Target, a bacterial DUF2249 domain-containing protein: MNQQTFRANIDVRSIRPQERHPLIFRTFYELEPGEALLLTNDHDPKPLYYQFQQEQGENFNWQYLEEGPEIWQVQISKLG

Starting design, a nanobody (VHH) of 118 residues: QVQLQESGGGLVQAGGSLRLSCAGSGRTSDIKADAWFRQAPGKEREFVSSIFLRSGRTVYRDSVKGRFTIARDNAANAVYLQMNSLKPEDTAVYYCAAFLRSSSRFYWGQGTQVTVSS

Computed backbone of the complex, before any changes:
Amino acid sequence: MNQQTFRANIDVRSIRPQERHPLIFRTFYELEPGEALLLTNDHDPKPLYYQFQQEQGENFNWQYLEEGPEIWQVQISKLG
Amino acid sequence: QVQLQESGGGLVQAGGSLRLSCAGSGRTSDIKADAWFRQAPGKEREFVSSIFLRSGRTVYRDSVKGRFTIARDNAANAVYLQMNSLKPEDTAVYYCAAFLRSSSRFYWGQGTQVTVSS
């Protein structure tokens, strides 16, 4: 049984850089455990991954769905 | 993949207790977190509790904190939800769920009915 749900799609390629991380974390905060968001970017969002590790610990899971070179997609799941 | 089977549901009077069990089989070594969710008639499925395998840390929705306890028996691949001081608003179908690291998604059991009468 596969019941993955994307509650939000965030394509940061059209979002001002200063607003990207605040929007992503606000969206993650609003998720219920069991939900996920899909992030689309034009490069590897590695700095965001490190920020999630610092702020969320075990509460999230990070899965690359697409690894470039032009399009990067990450599933960010909320676990608790 | 993993298969999950809940048991222990039933009818109980308000103030009573129930213990739900969830037996896991399959790729259980890949589980990152176990969780319980519930769904009452006419409502969306909602998070109840989770437990992280590595740390043993637990999370509870506010409305059950202090009344419900999640626990895991790693050797048996079993997850439990001890529900005390039950209220009519706890009436729902309870689902066991496991998040598998390799597939990055939750897998769900079939659910067990809990009915709390006033």
């Amino acid at each position: 049984m596969n019941q993955q749900t994307f509650r939000a799609n965030i394509d940061v390629r059209s979002i001002r850089p200063q607003e990207r991380h605040p929007l992503i974390f606000r969206t993650f905060y609003e998720l219920e455990p069991g939900e996920a968001l899909l992030l689309t970017n034009d490069h590897d969002p590695k700095p965001l991954y490190y920020q999630f590790q610092q702020e969320q610990g075990e509460n999230f899971n990070w899965q690359y769905l697409e690894e470039g070179p032009e399009i990067w997609q990450v599933q960010i799941s909320k676990l608790g | 993949q993993v298969q999950l089977q809940e048991s222990g549901g039933g009818l109980v009077q308000a103030g009573g207790s129930l213990r739900l069990s969830c037996a896991g089989s399959g790729r259980t070594s890949d589980i990152k977190a176990d969780a319980w969710f519930r769904q009452a008639p006419g409502k969306e499925r909602e998070f109840v509790s989770s437990i992280f395998l590595r740390s043993g840390r637990t999370v509870y929705r506010d409305s059950v904190k202090g009344r419900f306890t999640i626990a895991r028996d790693n050797a048996a691949n079993a997850v439990y939800l001890q529900m005390n001081s039950l209220k009519p608003e706890d009436t729902a179908v309870y689902y066991c769920a496991a998040f598998l690291r390799s597939s990055s998604r939750f897998y769900w059991g079939q659910g067990t009915q809990v009915t709390v009468s006033s």

The site spans the target's strand residues G34, F60, N61, Q63, Q75, S77 and K78, and loop residues N2 to Q4, P33, E58, N59, L79 and G80. At the start, the binder's CDR2 faces target E58, N59, L79 and G80, and CDR1 reaches F60, N61 and L79. CDR3 lies across the strands, while the binder's framework residues F37 and F47 rest on target P33. Numbering runs sequentially along each chain and follows no antibody scheme.

The structures, and every verdict on whether a change strengthens, weakens or maintains binding, come from computation rather than measurement. Each step makes a pair of substitutions in the best design so far and is compared with it.

## Step 1: F99W and Y107S

With F99W and Y107S in CDR3, the variant scores far below the starting design. The binder's F99 lies against target N61, S77 and L79, whereas Y107 has no stable contact. The variant cannot be placed on the target with confidence, so there are no new contacts to read. Tryptophan may be too bulky for the space F99 fills, though losing Y107 could also matter. Neither substitution is kept.

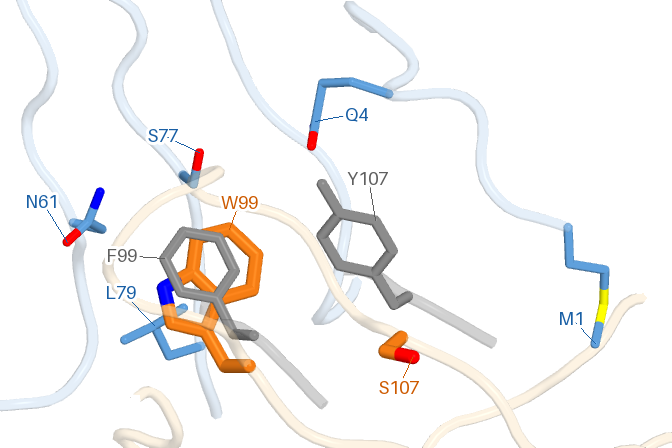
F99W and Y107S near target M1, Q4, N61, S77 and L79, with old side chains in gray, new ones in orange and target residues in blue. Throughout, dashed lines are the polar contacts of just the one model drawn; the text counts only contacts that most of the models share.

## Step 2: F52L and F99V

F52L in CDR2 and F99V in CDR3 come out far behind in the prediction. Both original rings touch target L79, with F52 also resting on E58, and without them no reliable pose emerges. Leucine and valine remain hydrophobic, but they probably cannot reproduce the reach and flat face of phenylalanine. The starting design stays.

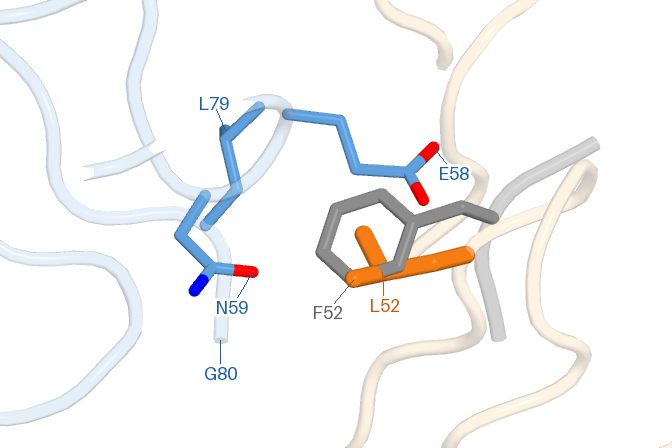
F52L beside target E58, N59, L79 and G80.

## Step 3: S50R and V59A

The CDR2 pair S50R and V59A scores below the starting design and is dropped. The binder's S50 hydrogen-bonds to the backbone of target L79, while the much longer arginine bonds to the backbone of G80 instead. Alanine at 59 loses the valine's packing on G80. Hydrogen bonds also disappear from binder K32, R57 and S104 to target N61, N59 and Q63, respectively, which suggests that a changed fit at the target's C-terminus is felt across the site.

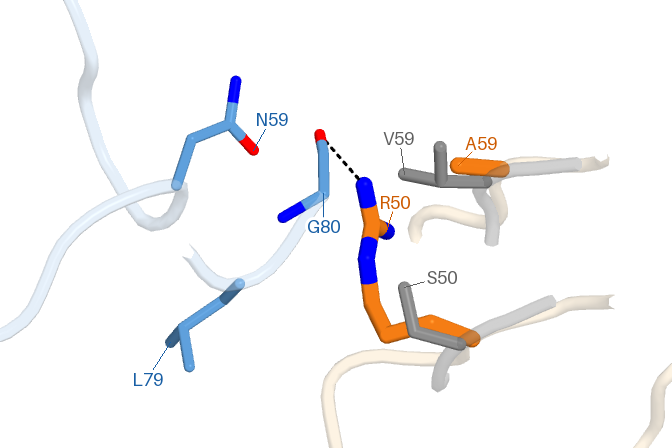
S50R and V59A near target N59, L79 and G80.

## Step 4: F52I and F99L

Combining F52I with F99L puts the variant far behind in the prediction. The rings that flank target L79 again give way to aliphatic side chains, and again the pose is uncertain. Together with step 2, this suggests that hydrophobicity alone is not enough at one or both positions. Both phenylalanines stay.

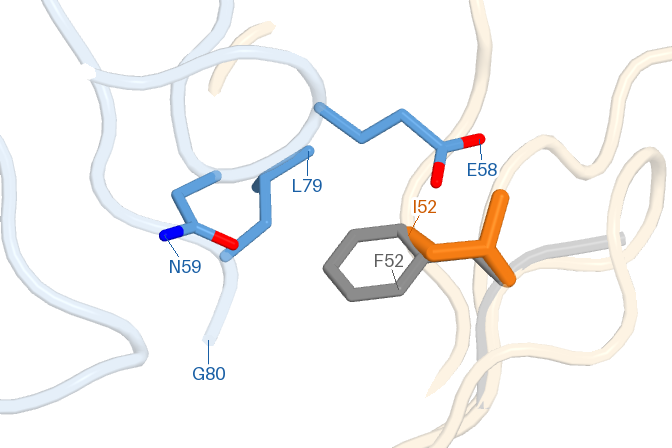
F52I, with the variant laid onto the earlier design's pose, near target E58, N59, L79 and G80.

## Step 5: S55Y and F106S

S55Y in CDR2 with F106S in CDR3 scores far below the starting design. The binder gives up the hydrogen bond from S55 to target E58 and the packing of F106 on target G34 and L79, and neither replacement finds a lasting partner.

The pose shifts. Binder F47 and F52 pick up target G34 and G80, respectively, but K32 leaves N61 and L79, and F37 leaves P33. Glycine exposes backbone that a ring can lie against, so a small polar serine at 106 plausibly leaves a gap, although S55Y may share the blame. The pair is discarded.

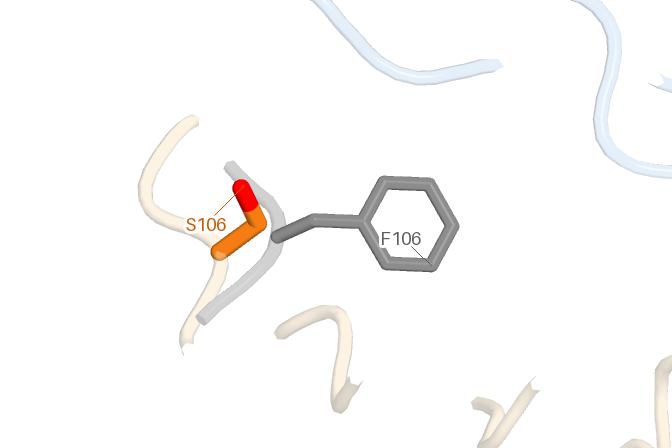
F106S, with the old binder laid onto the new pose and no target residue close enough to be drawn.

## Step 6: D34M and R105Q

The prediction places D34M in CDR1 with R105Q in CDR3 behind the starting design. Binder position 34 has no persistent contact before or after. R105 only grazes target N2 and Q4, and glutamine grazes N2 alone. Elsewhere, binder E44 gains a salt bridge to target R7, while S50 loses its bond to the L79 backbone. That lost bond may count, but the contacts at the substituted positions explain little. Neither change is carried forward.

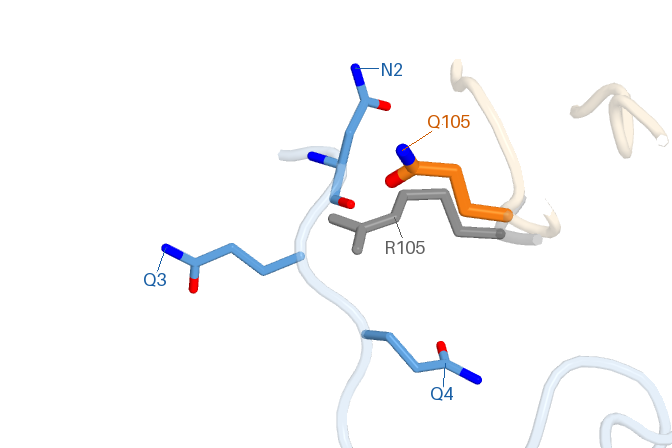
R105Q near target N2, Q3 and Q4.

## Step 7: F99S and R105Q

A variant carrying F99S and R105Q scores far below the starting design. Serine removes the ring that covers target N61, S77 and L79, and no dependable pose remains. R105Q was compatible with a defined pose in step 6, so suspicion falls mainly on the binder's position 99. Larger, smaller and polar replacements there have all accompanied a loss of the pose, and F99 is retained.

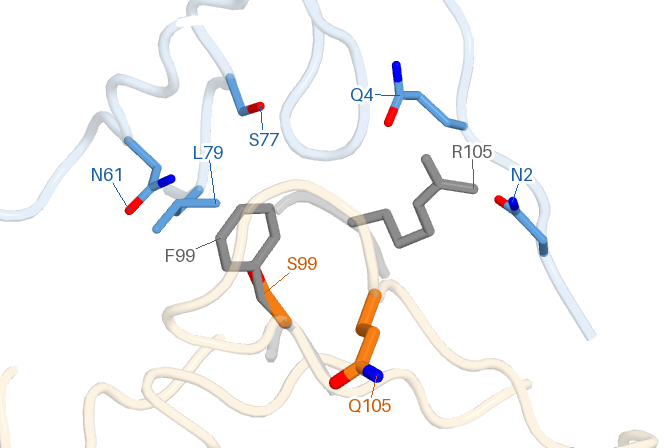
F99S and R105Q, with the variant laid onto the earlier design's pose, near target N2, Q4, N61, S77 and L79.

## Step 8: F52Y and S104Q

F52Y in CDR2 and S104Q in CDR3 come out far behind in the prediction. Originally, binder F52 sits against target E58 and L79. S104 hydrogen-bonds to N61 and Q63, packs against Q63, and bonds through its backbone to Q75. The variant has no trustworthy placement. The added hydroxyl at 52 may not fit, or glutamine may upset the polar network at 104, but this step cannot separate the two. Both are dropped.

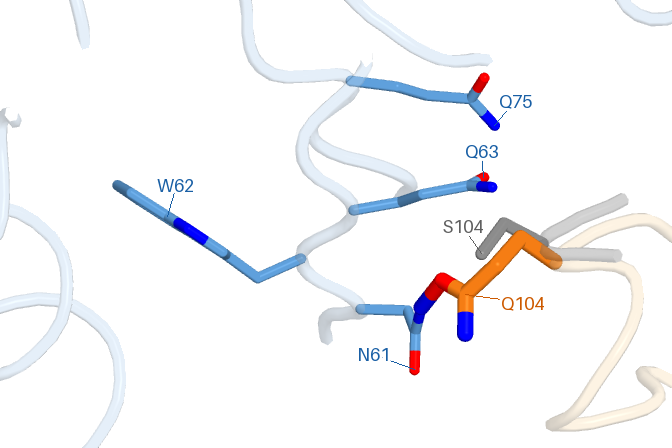
S104Q near target N61, W62, Q63 and Q75.

## Step 9: S50D and R101K

With S50D in CDR2 and R101K in CDR3, the design scores far below the start. Binder R101 only brushes target Q63, and lysine preserves its charge. Aspartate, however, replaces the hydroxyl that bonds to the L79 backbone with a negative charge close to the target's C-terminus. That seems the likelier problem, though the variant yields no reliable pose in which to check it. The starting design stays.

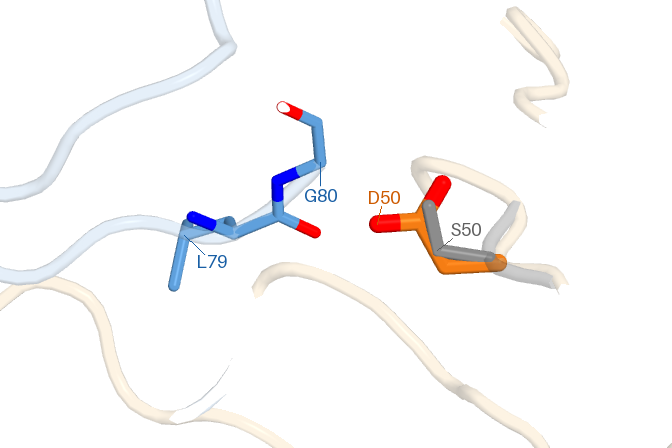
S50D, with the variant laid onto the earlier design's pose, near target L79 and G80.

## Step 10: K32T and R105M

K32T in CDR1 with R105M in CDR3 falls behind in the prediction. The binder's long K32 hydrogen-bonds to target N61 and the F60 backbone and lies along L79, and the short threonine keeps none of this. Methionine at 105 does settle against target N2 and Q3, making fuller contact than arginine. Any benefit there appears to be outweighed by losing the lysine, and neither substitution is kept.

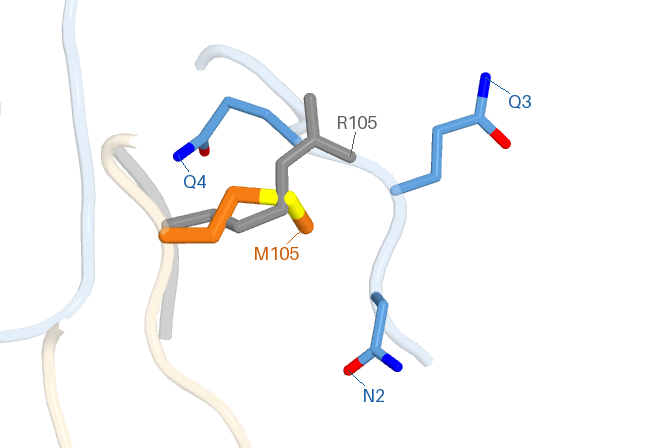
R105M beside target N2, Q3 and Q4.

## Step 11: R57T and F106I

The variant with R57T in CDR2 and F106I in CDR3 scores far below the starting design. Binder R57 supplies a salt bridge to target E58 and a hydrogen bond to N59, and threonine has neither its charge nor its reach. Isoleucine removes the ring over target G34 and L79. The pose becomes uncertain, and either loss could be responsible. Both original residues remain.

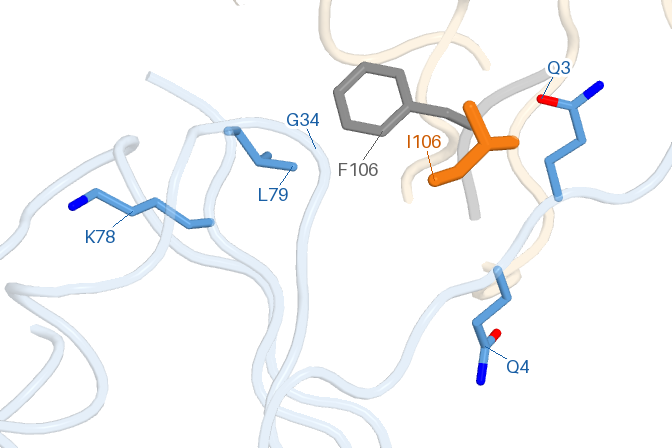
F106I, with the variant laid onto the earlier design's pose, near target Q3, Q4, G34, K78 and L79.

## Step 12: S103T and S104Y

S103T and S104Y, neighbors in CDR3, come out ahead in the prediction. Binder position 103 makes no steady contact with either side chain. Tyrosine at 104 gives up the serine's hydrogen bonds to target N61 and Q63, but packs against Q63, extends to L65 and keeps the backbone bond to Q75. Binder K32 loses its bond to the F60 backbone.

The wider packing could account for the gain, as could an effect of the branched threonine on loop shape. Both substitutions are carried forward in the new best design so far.

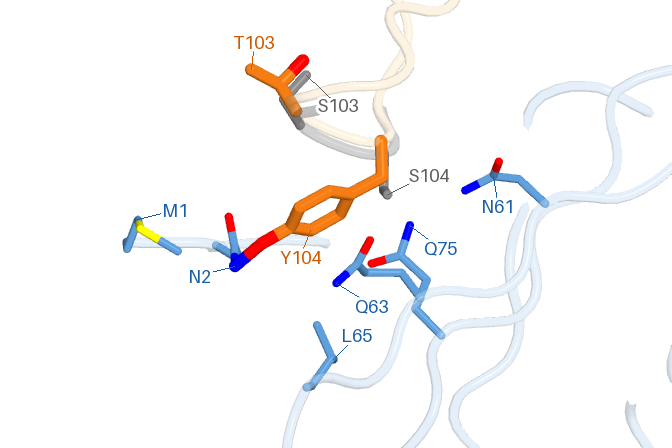
S104Y and S103T near target M1, N2, N61, Q63, L65 and Q75.

## Step 13: R105L and F106W

Adding R105L and F106W in CDR3 gives a design that scores above the best so far. Binder R105 only skims target Q4, whereas leucine packs against N2 and Q4, echoing the fuller contact of methionine in step 10. Tryptophan keeps the phenylalanine's partners, target G34 and L79, and offers them a broader ring. Better coverage of these adjoining surfaces is a plausible explanation, though the credit cannot be divided. Both substitutions are kept.

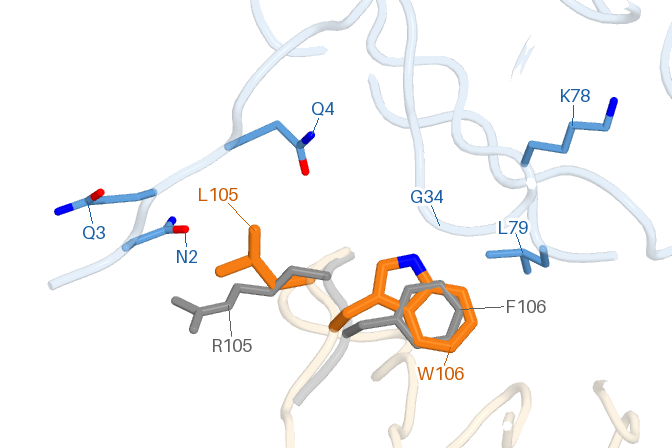
F106W and R105L near target N2, Q3, Q4, G34, K78 and L79.

## Step 14: R101Q and Y104G

R101Q with Y104G scores about level with the best design so far. Glutamine at binder position 101 lightly touches target N61 and Q63, where arginine had no steady contact. Glycine loses the tyrosine's packing on Q63 and L65 but preserves the backbone bond to Q75. Binder K32 trades its bond to N61 for one to the F60 backbone, and F52 gains contact with N59 and G80. The tyrosine ring therefore seems dispensable, or its loss is compensated. The step 13 design stays.

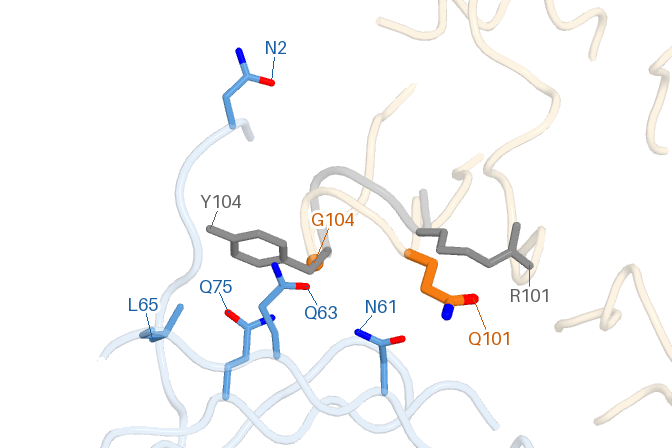
Y104G and R101Q near target N2, N61, Q63, L65 and Q75.

## Step 15: S55G and L105Q

In the prediction, S55G in CDR2 with L105Q in CDR3 comes out behind the best design so far. Glycine removes the binder's hydrogen bond from position 55 to target E58. Glutamine at 105 only grazes Q4, where leucine packed on both N2 and Q4. As in step 6, it makes little contact with the target's N-terminus. Both losses may contribute, and the pair is set aside.

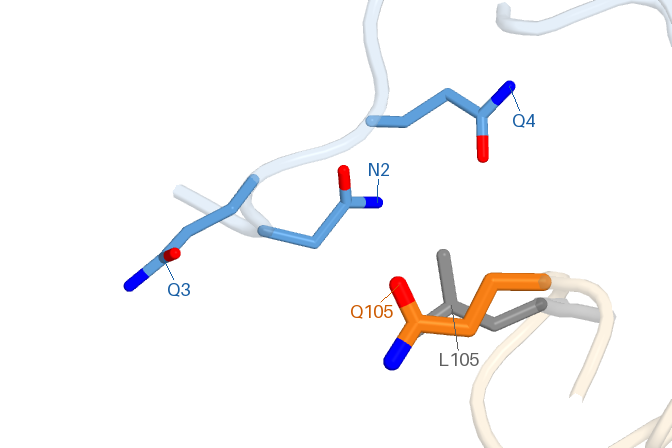
L105Q near target N2, Q3 and Q4.

## Step 16: R54S and Y104G

Pairing R54S in CDR2 with Y104G leaves the prediction essentially unchanged. Serine gives up the slight contact between binder R54 and target E58. Glycine at 104 again loses Q63 and L65 while holding the backbone bond to Q75. Binder K32 regains its bond to the F60 backbone, and F52 picks up N59. This supports the inference that position 104 can do without a side chain. The step 13 design remains the best so far.

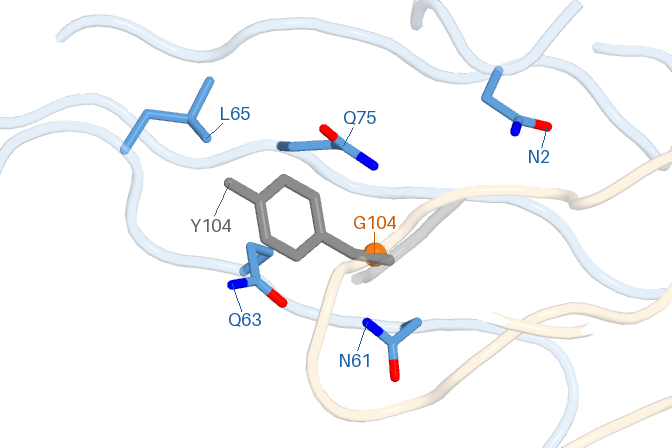
Y104G near target N2, N61, Q63, L65 and Q75.

## Step 17: L100N and Y104G

L100N with Y104G, both in CDR3, scores above the best design so far. Binder position 100 has no stable target contact before or after. G104 sheds the tyrosine's packing, but its backbone now bonds to target Q4 as well as Q75, and the backbone of binder S102 bonds to Q63. K32 gains packing on E58 and again exchanges N61 for the F60 backbone.

Since Y104G came out level with other partners, L100N probably contributes, perhaps by letting the loop adopt a shape suited to backbone bonding. It is never tested alone, so this remains an inference. Both substitutions are kept.

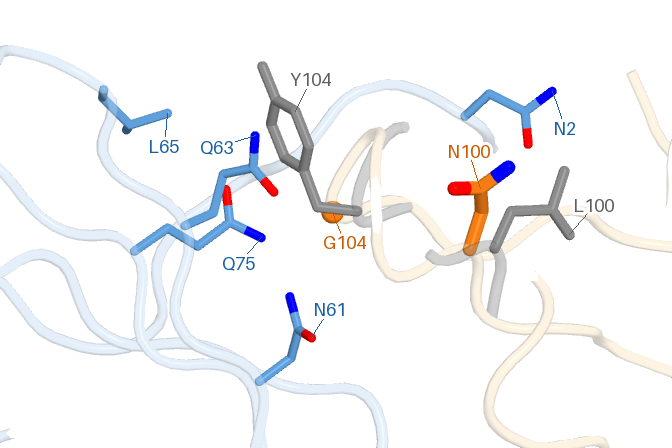
Y104G and L100N near target N2, N61, Q63, L65 and Q75.

## What the target wants

The step 17 design is the best overall: QVQLQESGGGLVQAGGSLRLSCAGSGRTSDIKADAWFRQAPGKEREFVSSIFLRSGRTVYRDSVKGRFTIARDNAANAVYLQMNSLKPEDTAVYYCAAFNRSTGLWYWGQGTQVTVSS

It comes out far ahead of the start in the prediction, with a confidently modelled interface. Its substitutions, L100N, S103T, S104G, R105L and F106W, all lie in CDR3.

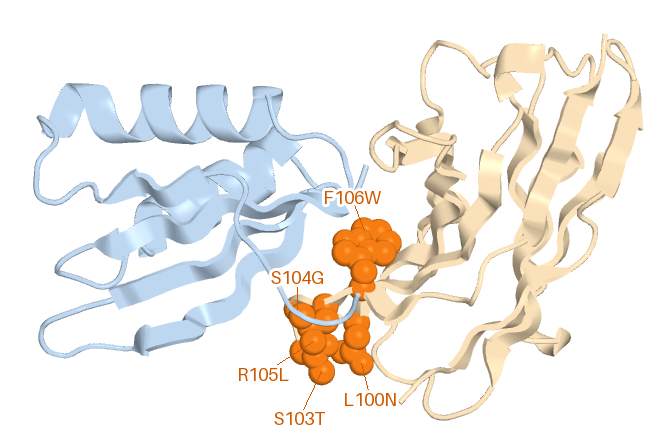
The whole final complex, with the target in pale blue, the binder in pale orange and the side chains that differ from the start as orange spheres.

The predictions favor aromatic rings around target L79: phenylalanine at binder positions 52 and 99, and tryptophan at 106, which also covers G34. Framework F37 and F47 rest on target P33, though neither is varied here. On the polar side, the favored binder keeps K32 reaching to the F60 backbone, a small S50 bonded to the L79 backbone and V59 against G80. Target E58 is met by the positive charges of binder R54 and R57 and the hydroxyl of S55, with R54 apparently the most expendable.

Along the target's strands, the predictions favor a CDR3 that bonds through its backbone, from R101 to target N61, S102 to Q63, and G104 to Q4 and Q75. Position 104 accepts serine, tyrosine or glycine, and does best as glycine alongside N100. The target's N-terminus appears to suit a nonpolar side chain at binder position 105, with leucine on N2 and Q4 and binder Y107 also touching N2.

The predictions argue against replacing F52 or F99, losing the ring at 106, putting a charge at 50, shortening K32 or R57, removing the serine at 55, or using glutamine at 105. Because every substitution comes with a partner, these cautions are firmest where they recur across steps.